# Fitting a minibinder to a helical bAvd-like protein

How can a small protein cover a long, oily surface without stranding the charged groups around it? Burying hydrocarbon is favorable, but a polar group taken out of water needs a new partner. The helices of this target, a bAvd-like domain-containing protein from Chroococcales, pose that problem to a 63-residue minibinder.

Target sequence: MLGNLIIKELYNLLDQLITAQYAKNKLSYLEPLNGRLQVMRYQTRLLFDFGLVSQKRYQYASQLINEIGRELGGWIKSQQGKKGQK

Starting binder: DDEDMDELIDEALKDFDIEKFSSPEEIREAVYRVLDEAQKKYGWLFAYFLGLEIILKIIKKAK

Co-folded model of the target and the binder:
Amino acid sequence: MLGNLIIKELYNLLDQLITAQYAKNKLSYLEPLNGRLQVMRYQTRLLFDFGLVSQKRYQYASQLINEIGRELGGWIKSQQGKKGQK
Amino acid sequence: DDEDMDELIDEALKDFDIEKFSSPEEIREAVYRVLDEAQKKYGWLFAYFLGLEIILKIIKKAK
């Protein structure tokens, strides 16, 4: 049950991320990804709270999600700069 | 074991080269195949962590 939800969200995020890479208007795909990433963060916390992952695995997943968020934020800012230029 | 999972993730990513793909359809198909195979072989939790690593690889390349 929880595993199905988590995997579905993972695939949705990947799908939109890949689409954004090739899209002409990248911001429309990138900005909603912040919300999806927060859902994944919450789902990762549930894995820990339910005892499905160790504290070490939870912290590692959290670090990955934080890094993804930083890269996404940088990408969004880069696209906002291009919008202002063009 | 966490250490075994790390080794398996590293091995799965060793041959994953996003630079080889020229279209979103090719990237999507490759990613879905890797994740489906990982889920079948080692379970959804393994596929989840592998997927997080793949997301990071894609977003770093895309910037």

Structures and outcomes alike are computed, with no laboratory measurement behind them. Every substitution is in the binder, and each round is compared with the working design, the best so far, which changes only when a variant improves on it.

## Round 1

So if I introduce I27->V and L45->Y, does predicted binding go down?

Result: No, it holds steady. The smaller valine still rests on target I18 and Y22, and tyrosine meets target V53 as leucine does. Neither substitution is kept.

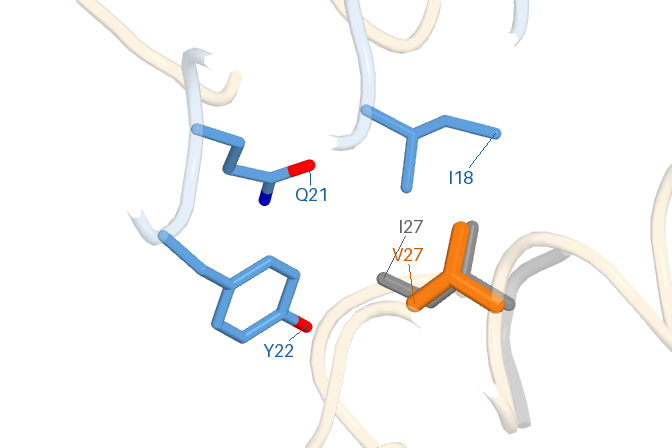
I27->V beside target I18 and Y22, with the old side chain gray, the new one orange and target residues blue. In every panel, a dashed line is a polar contact in that particular model; the description keeps to bonds found in a majority of the models.

## Round 2

Is the variant with P24->A and K63->Q predicted to bind less or more avidly?

Result: More avidly, and both are kept. Alanine preserves proline's contact with target Y22. At the binder's tip, glutamine stays against target W75 and trades a salt bridge with target E71 for a hydrogen bond. Either change could be responsible.

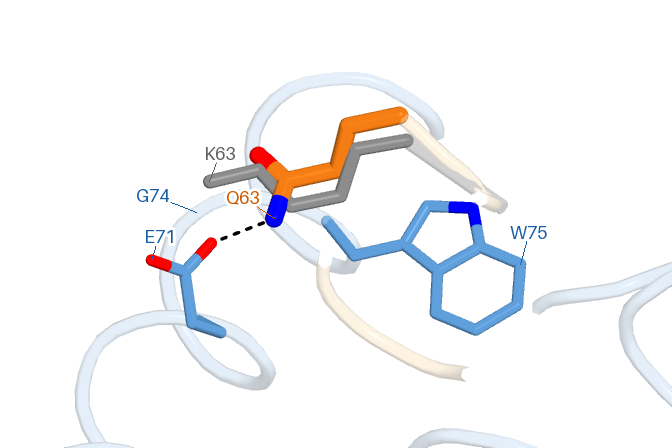
K63->Q beside target E71 and W75.

## Round 3

Do W44->Y and A62->D push the modelled affinity up or down?

Result: Neither direction, it seems. Tyrosine keeps target G3 and I7 and meets I6, but leaves target L47 and L52. Aspartate gives up alanine's contact with target W75 and only grazes Q21.

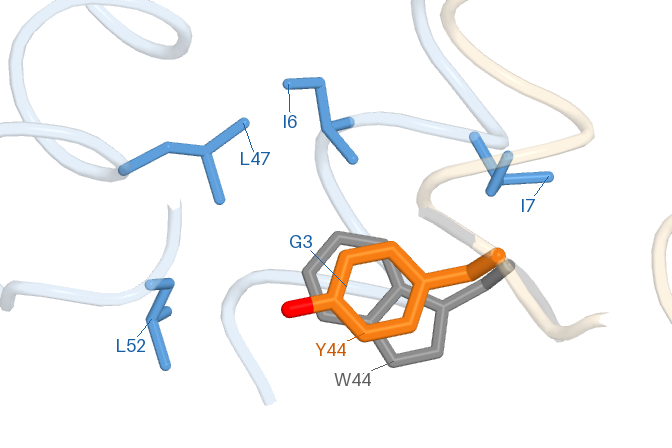
W44->Y among target G3, I6, I7, L47 and L52.

## Round 4

What is the expected effect of Q39->L, I55->L, L56->Y and A62->F on binding?

Result: Essentially none is expected. Binder Y56 adds a hydrogen bond to target E67, binder F62 reaches target L17 and I18, and binder L55 exchanges target L10 for M40. Position 39 stays peripheral. Losses elsewhere, including binder I59 against target W75, may offset the gains.

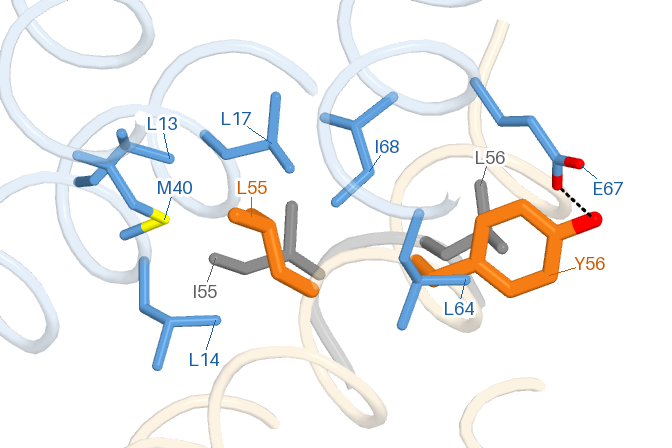
I55->L and L56->Y near target L13, M40, E67 and I68.

## Round 5

Assume I54->V and L56->V are introduced. Is binding predicted to drop?

Result: No, it is predicted to stay level. Position 54 only skims target L14 either way. Binder V56 keeps target I68 but leaves E67, suggesting that leucine's full reach is dispensable.

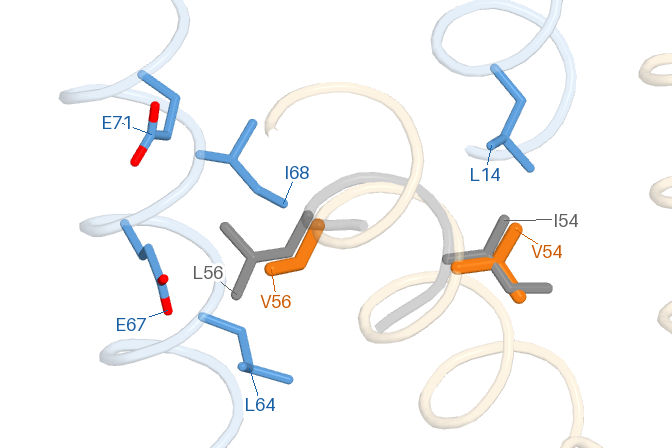
I54->V and L56->V near target L14, E67 and I68.

## Round 6

Where does predicted binding stand with D2->N, M5->L, L35->G and L56->F?

Result: Behind the working design. Binder N2 and L5 leave target R57 for K56 and Y60, respectively, and glycine nearly abandons target Y11. Phenylalanine adds target L64, but salt bridges to target R57 and E67 disappear. Glycine may also loosen the binder's second helix, though no single cause is isolated.

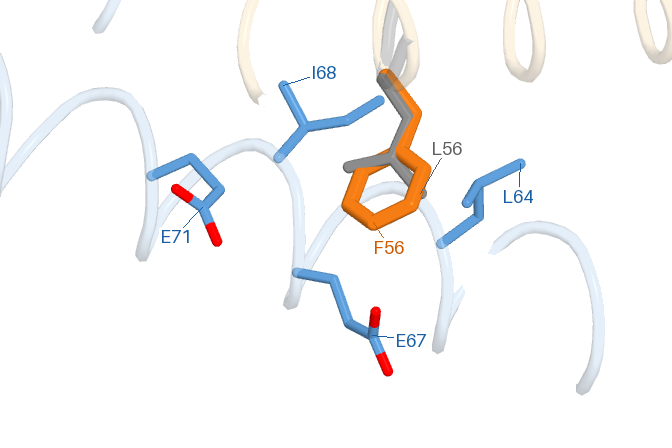
L56->F beside target L64, E67 and I68.

## Round 7

If I introduce A24->G and I59->R, does computed binding go down?

Result: Yes, it drops. Arginine retains target E71 and W75 but loses isoleucine's hold on target L17 and L72, plausibly because a charged group suits those leucines poorly. Glycine also loses most of the contact with target Y22.

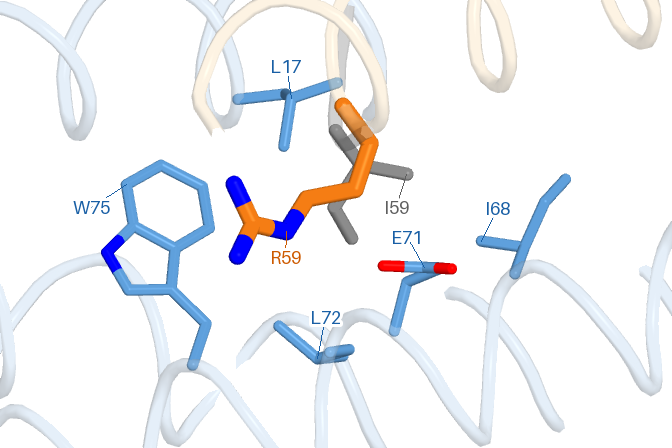
I59->R among target L17, E71, L72 and W75.

## Round 8

Should we expect the variant with F49->D and I59->Y to bind less or more avidly?

Result: Less avidly, by prediction. Aspartate forfeits the ring's contacts with target V53 and A61. It pairs with target R57, but binder D6 loses its own bridge to that arginine. Tyrosine loses target L17, so poorer hydrophobic packing at either position could be responsible.

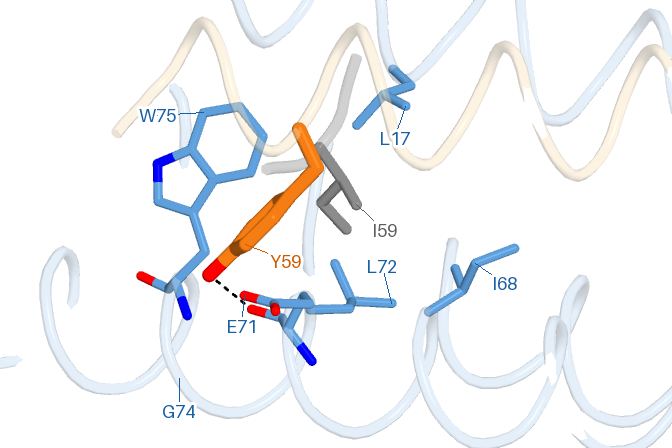
I59->Y among target L17, E71, L72 and W75.

## Round 9

In your opinion, do D36->V and L45->I move predicted affinity up or down?

Result: Apparently neither. Position 36 remains at the fringe of target Y11, while isoleucine shifts from target V53 to target L52, exchanging one hydrophobic neighbor for another.

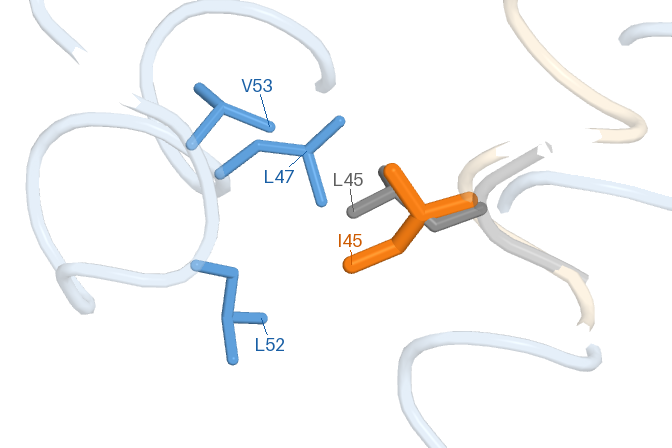
L45->I beside target L47, L52 and V53.

## Round 10

In short, how are E53->V and I59->V expected to affect binding?

Result: No effect is expected. Binder position 53 loses its hydrogen bond to target Y60 but keeps L64. Binder V59 lets go of target L72 while holding L17, E71 and W75, perhaps because valine shares isoleucine's branching near the backbone.

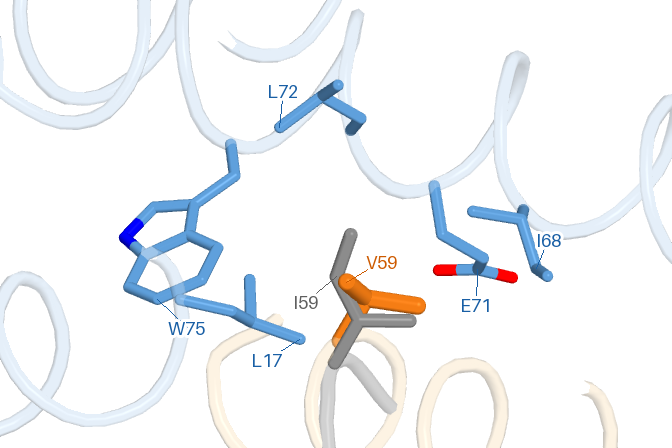
I59->V among target L17, E71, L72 and W75.

## Round 11

Suppose S22->M, A47->W, I58->V and I59->L are made. Is binding predicted to drop?

Result: Yes, a drop is predicted. Tryptophan spreads over target I6, I7, L10 and Y11, leucine adds target I68, valine retains target L17 and I18, and methionine stays marginal. Binder D2 loses target S54 and binder Y48 loses target M40, but the contacts offer no clear explanation.

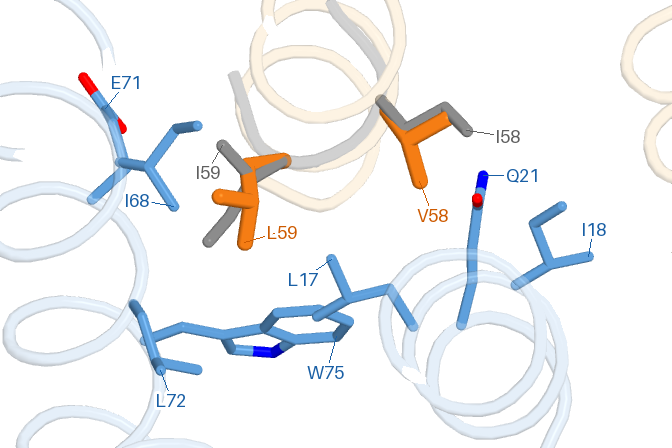
I58->V and I59->L near target L17, I18, I68 and W75.

## Round 12

Where do R28->A and L56->A place the binder in modelled binding?

Result: Level with the working design. Removing arginine erases a salt bridge to target D15 and hydrogen bonds to target D15 and T19. Such links compete with water and may yield little net benefit. Binder A56 keeps target I68 and trades E67 for L64.

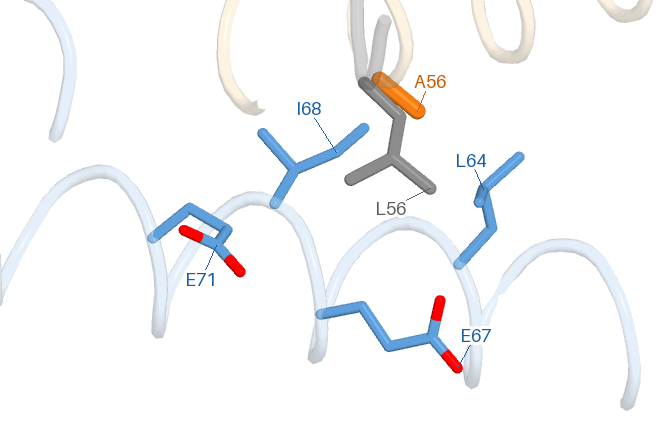
L56->A beside target L64, E67 and I68.

## Round 13

So with Q39->E and I55->T, does predicted binding go down?

Result: No, it goes up, and both join the working design. Glutamate has no lasting target contact. Threonine keeps target L13 and I68 but releases L10 and L14. Binder Y48, F49 and L52 gain target L10, Y60 and I65, respectively, yet they also do so in round 6, leaving this improvement unexplained.

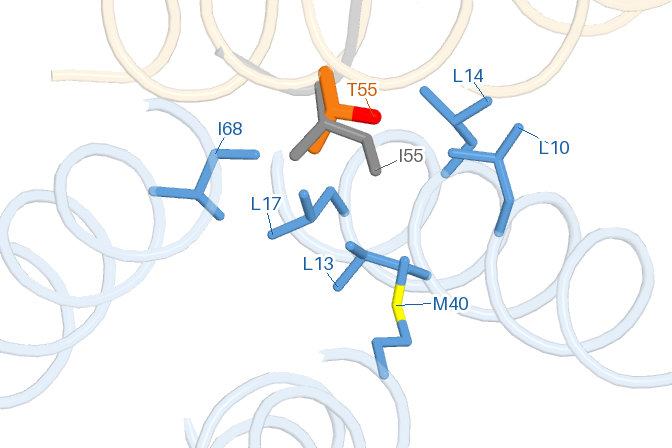
I55->T among target L10, L13, L14 and I68.

## Round 14

With R28->K, L35->F, I54->K and I59->N, is binding predicted to be less or more avid?

Result: Far less avid. Asparagine hydrogen-bonds to the backbone of target I68 but loses L72 and W75. Binder K28 retains target D15 and T19, binder F35 adds target L10 and L14, and binder K54 hardly reaches the target. A polar amide among hydrophobic neighbors is a plausible cause, though the other substitutions may contribute.

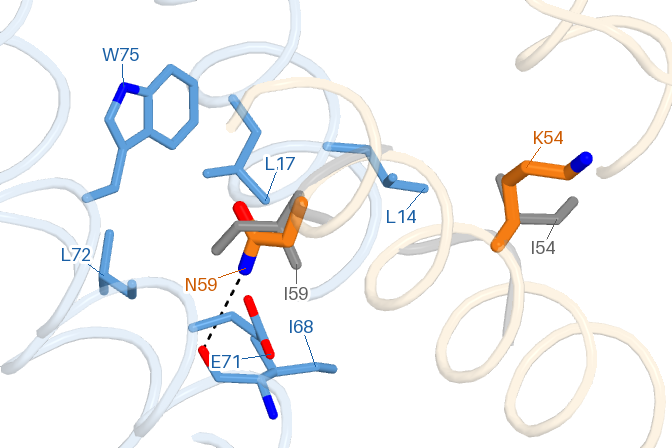
I59->N and I54->K near target L14, L17, L72 and W75.

## Round 15

Would Y48->V and F49->M push computed affinity up or down?

Result: Neither way, it seems. Valine touches target I6 and I7, giving up L10, M40, L47 and the hydrogen bond to target T44. Methionine preserves the ring's contacts with target R57, Y60 and A61, losing V53. Why these losses cost so little is unclear.

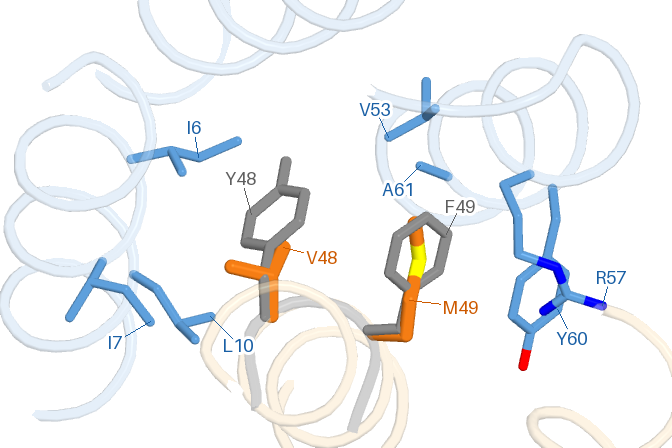
Y48->V and F49->M near target I6, I7, R57 and Y60.

## Round 16

What effect on binding is expected from S23->E and I27->V?

Result: No appreciable effect is expected. Glutamate, like serine, only brushes target Y22. Valine again preserves the contacts with target I18 and Y22, suggesting that a smaller branched side chain suffices.

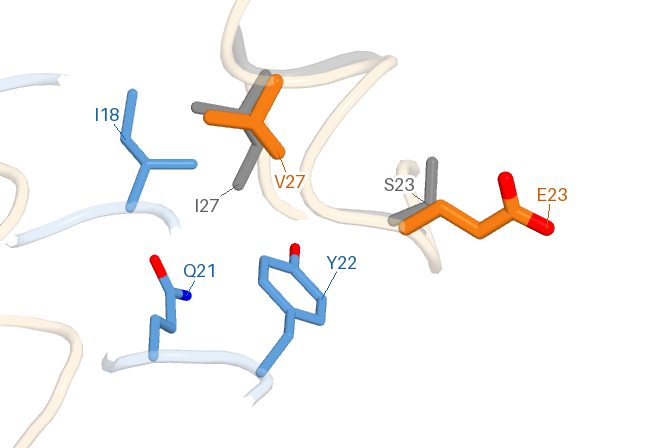
I27->V and S23->E near target I18, Q21 and Y22.

## Round 17

Assume F21->L, I27->T, Y48->F and L52->I are introduced. Is binding predicted to fall?

Result: No, it is predicted to rise, and all are kept. Threonine stays on target I18 while its hydroxyl allows a hydrogen bond to target Y22. Phenylalanine lies against target T44 without tyrosine's hydrogen bond, isoleucine exchanges target A61 for M40, and position 21 stays peripheral. Better polar pairing and hydrophobic fit may both contribute.

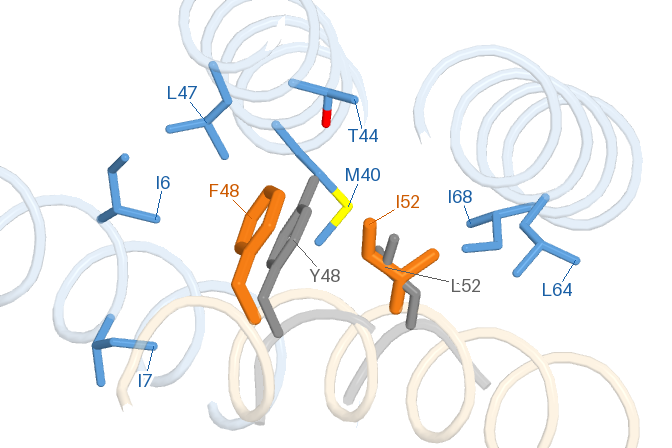
Y48->F and L52->I among target I6, M40, T44, L47 and L64.

## Round 18

Where does the variant with D6->N and L45->K stand in predicted binding?

Result: Level with the working design, so neither is kept. Position 6 goes from grazing target Y60 to hydrogen-bonding with target R57. Lysine trades leucine's packing against target L47 and V53 for a hydrogen bond to the backbone of target L52, possibly an even exchange.

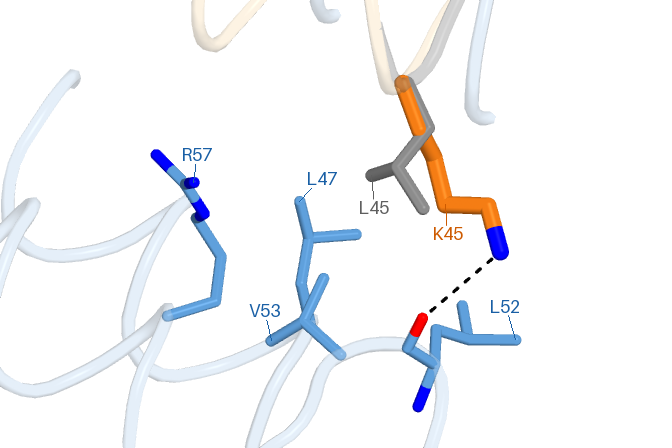
L45->K beside target L47, L52 and V53.

## Which design comes out best?

The round 17 design is predicted to bind far better than the start. It carries P24->A and K63->Q from round 2, Q39->E and I55->T from round 13, and F21->L, I27->T, Y48->F and L52->I.

Final binder: DDEDMDELIDEALKDFDIEKLSSAEETREAVYRVLDEAEKKYGWLFAFFLGIEITLKIIKKAQ

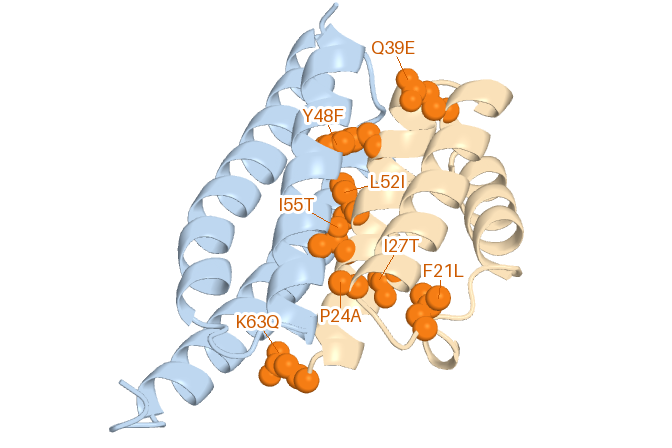
The final complex, with the target pale blue, the binder pale orange and side chains that differ from the start as orange spheres.

## What does this target want from a binder?

The predictions favor a largely hydrophobic third helix. Binder W44, F48 and I52 cover the target surface around I6, L47, M40 and I65, while binder F49 rests on target V53, R57 and A61. Position 59 appears the most selective: isoleucine or valine suits the patch by target L17 and W75, whereas variants with arginine, tyrosine, asparagine and even leucine fall behind, always alongside other substitutions.

Around this core, they favor small or neutral polar side chains: binder A24 and T27 at target Y22, binder T55 at target I68, and binder Q63 at target E71. Binder positions 45 and 56 tolerate varied side chains.

With the same caution about shared blame, the predictions discourage glycine at binder positions 24 and 35, aspartate at 49 and tryptophan at 47. Extra bulk and extra contacts do not reliably improve predicted binding.